# Minibinder mutations against a nitrogenase/oxidoreductase component 1 domain

A phenylalanine juts from a helix near the start of the target chain, within reach of three helices of the starting binder. Aliphatic residues surround it, and charged ones lie farther out. The target is a nitrogenase/oxidoreductase component 1 domain-containing protein from a Methanosarcinales archaeon, and the binder is a helical miniprotein of 69 residues.

Target sequence: MIAGACPIGVENTDLFLDNVSELTGRPVPVELRQNRGRLIDAIIDVQFKVAQKKVAIFADPDVASGMARFVHELWMDPAIVATGTESKEFVKDVQAIASQTGHEIEIIPGCDLYELHEAIKRVGVDLLMGNTHGKVIADDEKIAFARLGFPVYDRVGYQRIPIIGYNGGINLVDRIANAILDHGDA

Starting binder: HSEEEELKEMLKEALKEPNPEKKFELFSEILHKVMKDKELREVFFEALTEEELESFLEVLFNGGELFSQ

Co-folded model of the target and the binder:
Amino acid sequence: MIAGACPIGVENTDLFLDNVSELTGRPVPVELRQNRGRLIDAIIDVQFKVAQKKVAIFADPDVASGMARFVHELWMDPAIVATGTESKEFVKDVQAIASQTGHEIEIIPGCDLYELHEAIKRVGVDLLMGNTHGKVIADDEKIAFARLGFPVYDRVGYQRIPIIGYNGGINLVDRIANAILDHGDA
Amino acid sequence: HSEEEELKEMLKEALKEPNPEKKFELFSEILHKVMKDKELREVFFEALTEEELESFLEVLFNGGELFSQ
Repeated sequence: MIAGACPIGVENTDLFLDNVSELTGRPVPVELRQNRGRLIDAIIDVQFKVAQKKVAIFADPDVASGMARFVHELWMDPAIVATGTESKEFVKDVQAIASQTGHEIEIIPGCDLYELHEAIKRVGVDLLMGNTHGKVIADDEKIAFARLGFPVYDRVGYQRIPIIGYNGGINLVDRIANAILDHGDA
Repeated sequence: HSEEEELKEMLKEALKEPNPEKKFELFSEILHKVMKDKELREVFFEALTEEELESFLEVLFNGGELFSQ
């Protein structure tokens, strides 16, 4: 189990809630379990729109690791998984994901924007998930872009949109699918 | 001052926060700290009351009013 990954997506959230339940001796609220089914339905609904698309992920280590597994759950290819932080734990976590899934993943700890851009040019991806500076890279390389961060303002407004848990997974599915569809229409 | 006591104080501050966006930010910061340190994570969750755990999960996973409505 990858202990440092944020609870992003189905399996990561399952593991997080199971661990919390074990540590506290308390059951997970039924309402949280119901949201799991909604996430699975959302994944199925977008699958053939996003399937096999290659993704570059650039985020804090825990978010990037969590996102890499979730990208796989969407039937997508986490081709580049990068973080600005030097972390051996991050590398180990993403290597485990690569082994478990069979994906060939470019893993880049201590990554700056120049290195990220060069990796994208070399590997070729359909979607970049990253911060505002990543948008510039996506525009230059003519690839789809979805904002990723923790915590993140996803829209101009007064409310935050979570990216963790089953509901956060639904938000991410919608964000990813819309980014790909919007880019295809441009 | 132990990191455990610091997190507990952060939790109490977050529980009292009336602004839902700030409340979510505070709980998210706590999650970030505990996800990076397995020992701290175990101590933090083992010490939570039932009410504290329910609030923590509800805010983090549902985001308050936006997702429950």

Every structure here is predicted, and each effect on binding is a computed judgement of that structure, never a measurement. All mutations are in the binder, and each candidate is built on the running best and compared with it.

## Candidate 1: Glu25Met and Arg41Leu

In this model, Glu25Met and Arg41Leu appear to leave the binder about as good at binding as before. Glu25, in the binder's second helix, only grazes target Tyr153, whereas methionine lies against Pro151, Val152, Tyr153 and Arg160. In the third helix, leucine at 41 skims target Asn19 and Leu23 as lightly as arginine does.

Binder Asn62 also loses its hydrogen bond to target Asn167, so gains and losses may cancel. The starting design remains the running best.

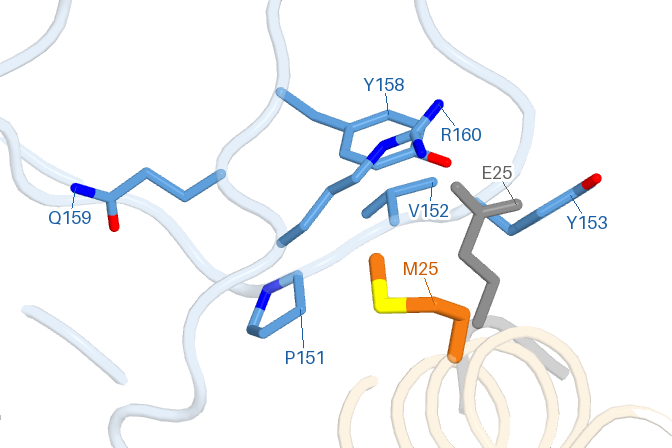
Glu25Met beside target Pro151, Val152, Tyr153 and Arg160, with the old side chain gray, the new one orange and target residues blue. These views use one predicted model apiece and draw its polar contacts as dashes; the description keeps to bonds found in a majority of the models.

## Candidate 2: Phe61Asn and Phe67Arg

With Phe61Asn and Phe67Arg in place, the binder is predicted to underperform the running best by a wide margin. Phe61, in the fourth helix, sits in a largely nonpolar pocket formed by target Pro7, Thr13, Phe16, Leu17, Ile164 and Gly165. Phe67 merely brushes target Arg160 and Pro162.

The mutant yields no reliable placement on the target. A small polar amide in that pocket is the likelier cause, although the new arginine could also be repelled by Arg160. Both mutations are dropped.

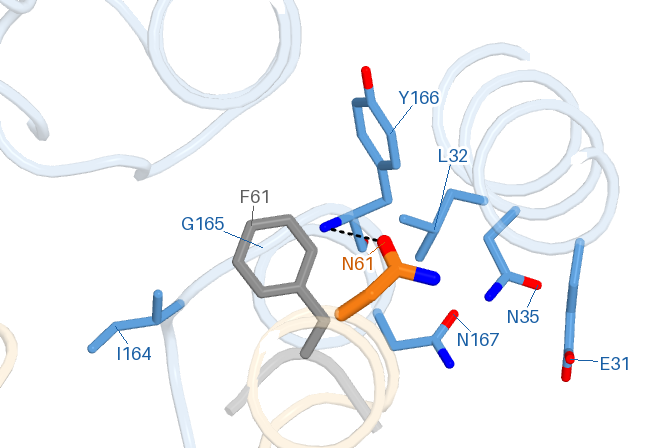
Phe61Asn with target Leu32, Asn35, Ile164, Gly165 and Asn167.

## Candidate 3: Phe61Tyr

Model output for Phe61Tyr: severely impaired binding to the target. The only addition is a hydroxyl on the ring enclosed by target Phe16, Leu17 and Ile164, yet the binder again cannot be placed with confidence. The pocket probably offers neither room nor a hydrogen-bond partner for it. Like asparagine, tyrosine brings polarity to a site that seems to favor hydrocarbon, and Phe61 stays.

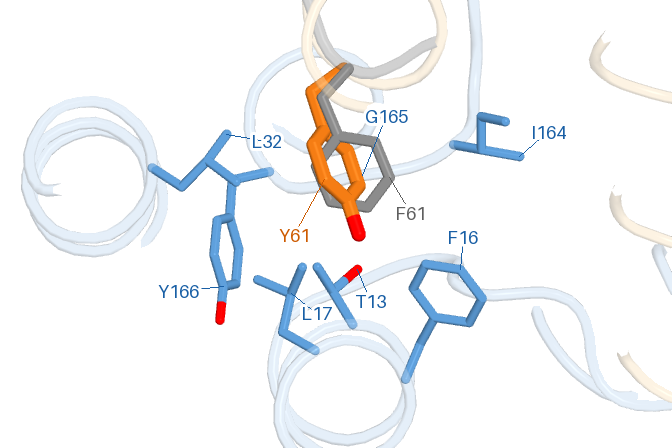
Phe61Tyr among target Thr13, Phe16, Leu17, Leu32 and Ile164.

## Candidate 4: Phe45Tyr and Leu60Ile

Mutant Phe45Tyr with Leu60Ile; predicted target binding is greatly diminished. In the running best, Phe45 of the third helix covers target Phe16, Val20 and Leu23, while Leu60 of the fourth rests on target Ile164.

No trustworthy complex emerges for the mutant. The tyrosine hydroxyl may be buried without a partner, or the beta-branched isoleucine may fit its helix poorly. The pair does not separate these explanations, and neither mutation is kept.

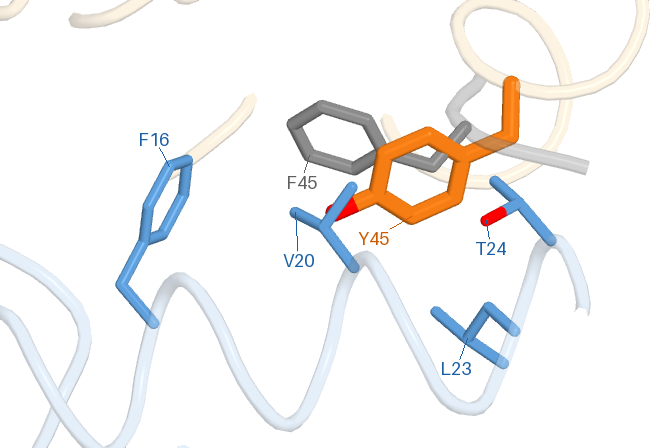
Phe45Tyr facing target Phe16, Val20, Leu23 and Thr24.

## Candidate 5: Arg41Phe

In this model, Arg41Phe appears to make the binder better at binding the target. Arginine makes only glancing contact with target Ala3, Asn19 and Leu23, but phenylalanine settles against Phe16, Val20 and Leu23. Nearby, binder Met35 and Lys38 pick up target Ala5 and Ala3, respectively.

A broad, rigid ring plausibly covers this nonpolar helix face in a way that neither arginine nor the earlier leucine manages. This candidate becomes the running best.

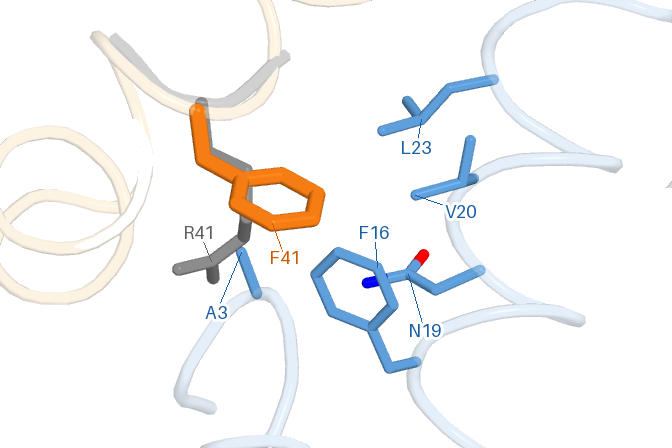
Arg41Phe beside target Ala3, Phe16, Asn19, Val20 and Leu23.

## Candidate 6: Phe24Tyr

With Phe24Tyr in place, the modelled binder appears to match the running best. Phe24, in the second helix, touches target Tyr153 and Pro162, and tyrosine retains only the proline. This site may be open enough for the hydroxyl to reach water, unlike the pocket around binder Phe61. The mutation is not carried forward.

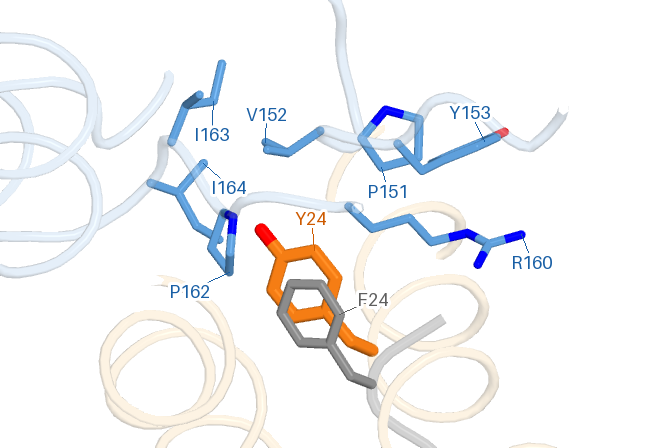
Phe24Tyr near target Pro151, Tyr153, Arg160 and Pro162.

## Candidate 7: Ser28Gln and Phe41Lys

Model output for Ser28Gln with Phe41Lys: heavily impaired binding to the target. At 28, in the second helix, glutamine trades serine's contacts with target Val152 and Tyr153 for one with Pro151. Lysine at 41 gives up the ring's hold on target Phe16, Val20 and Leu23 and only skims Ala3, Gly4 and Asn19.

The backbone hydrogen bond from binder Leu48 to target Arg26 also disappears. Uncovering the nonpolar patch probably accounts for much of the decline, though Gln28 may contribute. Both mutations are discarded.

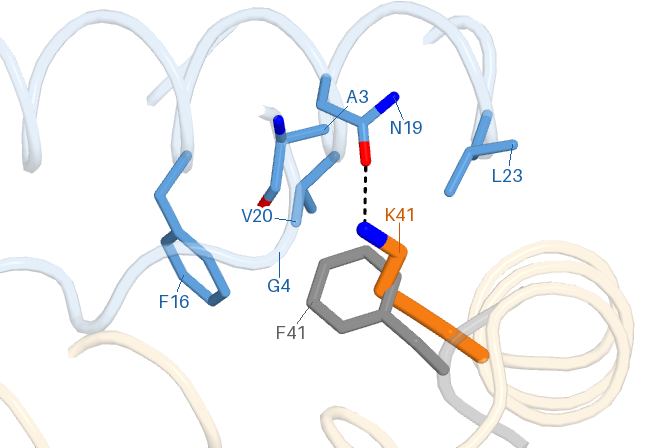
Phe41Lys with target Ala3, Gly4, Phe16, Asn19, Val20 and Leu23.

## Candidate 8: Met35Leu and Glu46Leu

Mutant Met35Leu with Glu46Leu; computed target binding is enhanced. At the end of the second helix, leucine at 35 keeps methionine's contact with target Phe16 and exchanges Ala5 for Cys6. In the third helix, Leu46 lies firmly against target Leu23, which the glutamate scarcely reaches.

Binder Thr49 gains a backbone hydrogen bond to target Arg26, and binder Glu65 a salt bridge to target Arg38, although binder Leu57 leaves target Leu32. Fuller nonpolar cover of Leu23 is a reasonable explanation, but the credit belongs to the pair. Both enter the running best.

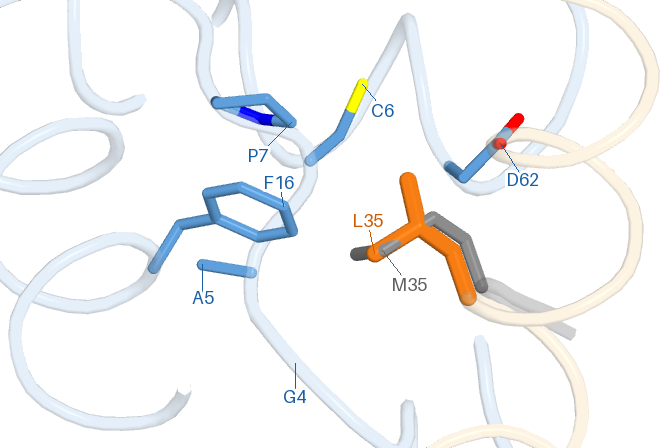
Met35Leu near target Ala5, Cys6, Pro7 and Phe16.

## Candidate 9: Leu48Gln

In this model, Leu48Gln appears to leave the binder far worse at binding the target. Leu48, in the loop between the third and fourth helices, meets target Arg26 through a backbone hydrogen bond. Gln48 makes no lasting contact, and the binder shifts on the target. Binder Leu53 loses target Arg26, Leu60 loses Ile164, and Glu65 loses its salt bridge.

Glutamine has the same backbone atoms, so the effect is presumably indirect: the leucine side chain may brace the loop against the binder's own core. Leu48 stays.

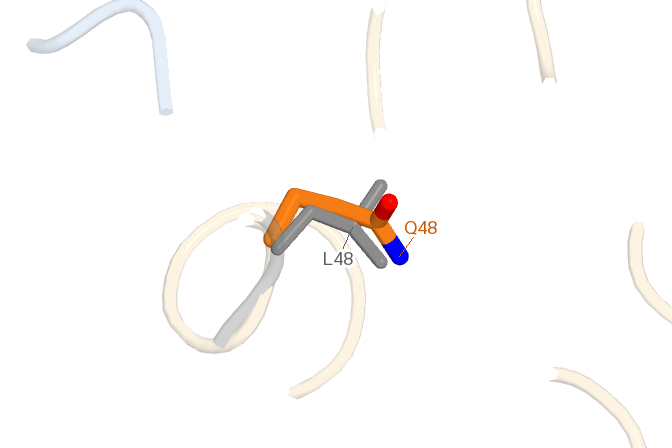
Leu48Gln with the old binder laid onto the new pose and no target residue close enough to be drawn.

## Candidate 10: Glu29Arg and Phe41Met

With Glu29Arg and Phe41Met in place, the binder is expected to underperform the running best. Position 29, in the second helix, only grazes target Tyr153 with either charge. Phe41 spans target Ala3, Phe16, Val20 and Leu23, whereas methionine holds Phe16 alone.

New contacts from binder Leu31 to target Phe150 and from Leu35 to Pro7 do not compensate. The slimmer side chain at 41 seems the likelier cause, though the charge reversal is not tested alone. Neither mutation is kept.

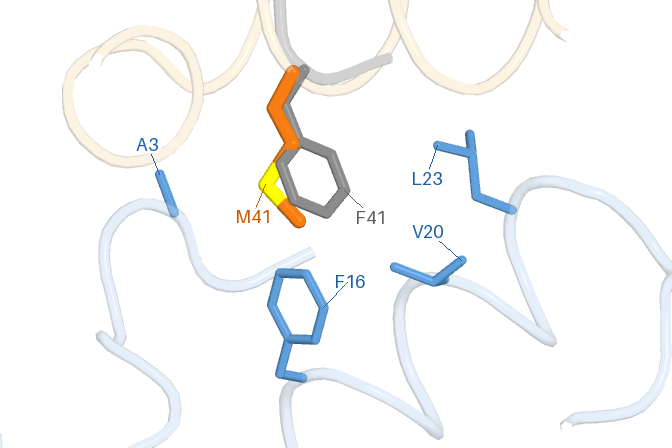
Phe41Met facing target Ala3, Phe16, Val20 and Leu23.

## Candidate 11: Phe41Met and Leu53Ile

Model output for Phe41Met with Leu53Ile: sharply impaired binding to the target. Met41 again reaches only target Phe16. Leu53, early in the fourth helix, touches target Val20, Thr24 and Arg26, while isoleucine keeps just Thr24.

Binder Leu46 comes away from target Leu23, and binder Leu48 and Thr49 lose their backbone hydrogen bonds to Arg26. The larger drop than in candidate 10 suggests that isoleucine adds a cost, perhaps because branching close to the backbone unsettles this corner. The running best is unchanged.

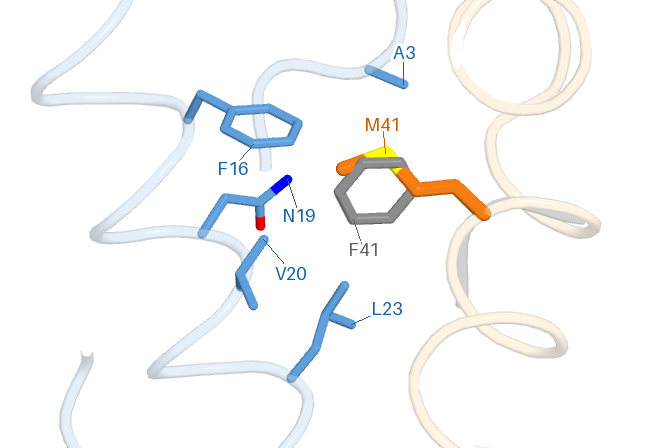
Phe41Met with target Ala3, Phe16, Asn19, Val20 and Leu23.

## Candidate 12: Glu21Asp and Glu50Ile

Mutant Glu21Asp with Glu50Ile; predicted target binding is roughly preserved. Glu21, in the second helix, hovers by target Tyr158, Gln159 and Arg160, and the shorter aspartate settles against Gln159. At the start of the fourth helix, Ile50 leans on target Arg26 as glutamate does, suggesting that the charge there is dispensable.

Elsewhere, contacts gained with target Arg160, Phe150 and Asp60 accompany losses at Phe16, Thr24 and Arg38. Neither mutation is carried forward.

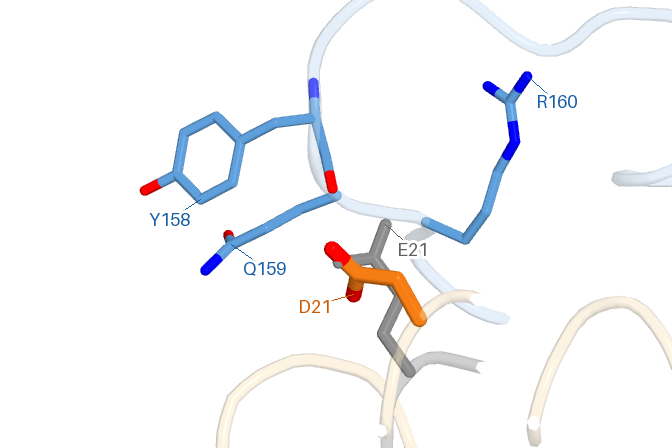
Glu21Asp beside target Tyr158, Gln159 and Arg160.

## Candidate 13: His32Arg and Glu58Leu

In this model, His32Arg and Glu58Leu appear to improve binding to the target. His32, in the second helix, hydrogen-bonds to target Asp62 and touches Tyr153. Arginine forms salt bridges with both Asp60 and Asp62, lies along Phe150 and hydrogen-bonds to its backbone. Its reach and positive charge suit this acidic spot.

In the fourth helix, Glu58 sits close to the like charge of target Glu31. Leucine removes that pairing and nestles against target Pro29 and Leu32. Either mutation could supply the gain, and both join the running best.

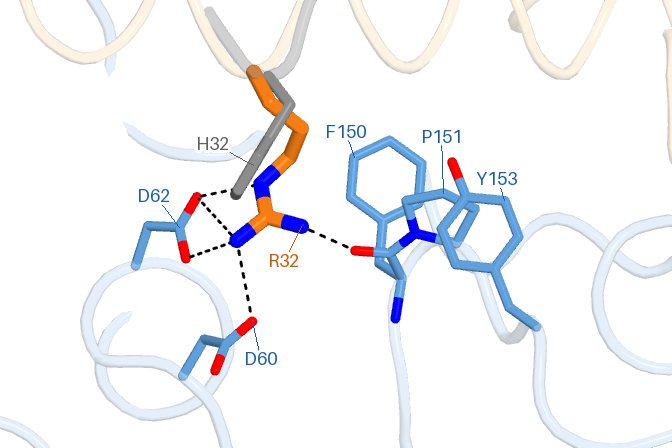
His32Arg with target Asp60, Asp62, Phe150 and Tyr153.

## Candidate 14: Phe24Tyr and Lys38His

With Phe24Tyr and Lys38His in place, the binder is predicted to perform about as well as the running best. Either ring at 24 rests on target Pro162, in keeping with candidate 6. His38, in the third helix, extends lysine's contact with target Ala3 to Met1 and Ile2. A chain end is often mobile, which may be why the extra contact brings no clear benefit. Neither mutation is kept.

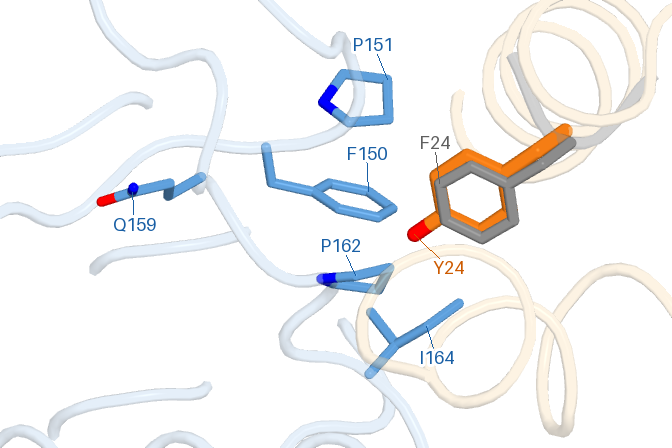
Phe24Tyr near target Phe150, Pro151, Pro162 and Ile164.

## Candidate 15: Phe27Tyr

Model output for Phe27Tyr: essentially unaltered binding to the target. Neither ring at this second-helix position makes a persistent target contact, so the hydroxyl probably has little to influence. Binder Lys38 gains a contact with target Met1, to no evident effect. Phe27 stays.

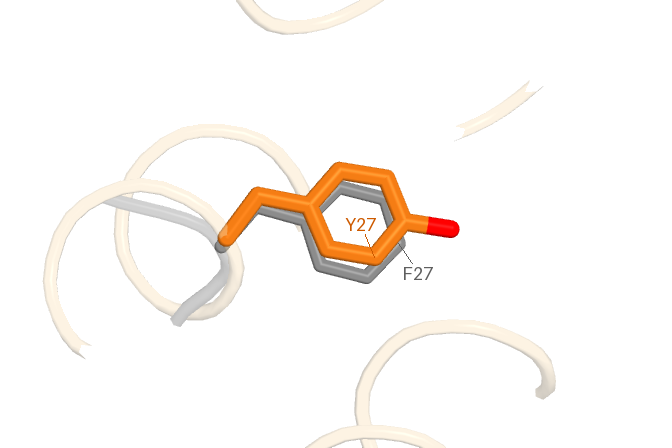
Phe27Tyr, with no target residue close enough to be drawn.

## The final design

The best design overall is candidate 13, carrying His32Arg, Met35Leu, Arg41Phe, Glu46Leu and Glu58Leu. It is predicted to bind far better than the starting design, and its interface is modelled with confidence.

Final binder: HSEEEELKEMLKEALKEPNPEKKFELFSEILRKVLKDKELFEVFFLALTEEELESFLLVLFNGGELFSQ

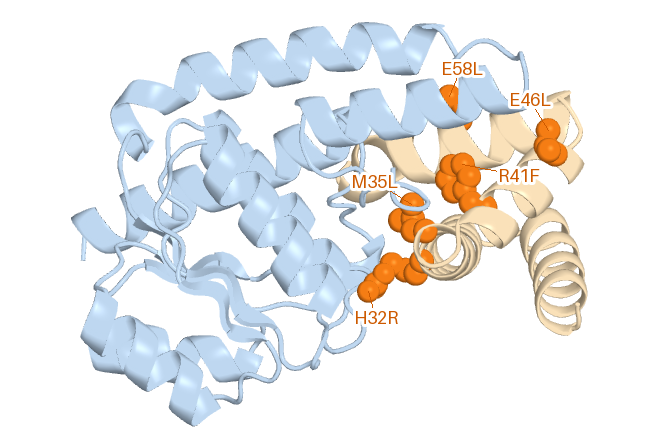
The whole final complex, with the target pale blue, the binder pale orange and the side chains that differ from the start as orange spheres.

## What this target wants from a binder

The predictions favor broad nonpolar cover of target Phe16, Val20 and Leu23. Phenylalanine is the best side chain tried at binder position 41, flanked by Phe45 and by leucines at 35, 46 and 53. They also favor an unsubstituted phenylalanine at 61, in the pocket lined by target Pro7, Phe16, Leu17 and Ile164, with Leu60 alongside.

At the margins, the favored pairing is arginine at binder 32, facing target Asp60 and Asp62, with leucine at 58, against target Pro29 and Leu32 and free of repulsion from Glu31. Binder Leu48 appears necessary to hold the loop whose backbone bonds to target Arg26. Binder positions 21, 24, 25, 27, 38 and 50 tolerate the substitutions tried, without predicted gain.

The predictions disfavor polar groups at binder 61, glutamine at 48, and charged or slimmer side chains at 41. Tyrosine at 45 and isoleucine at 53 or 60 also look risky, although each is seen only alongside another mutation.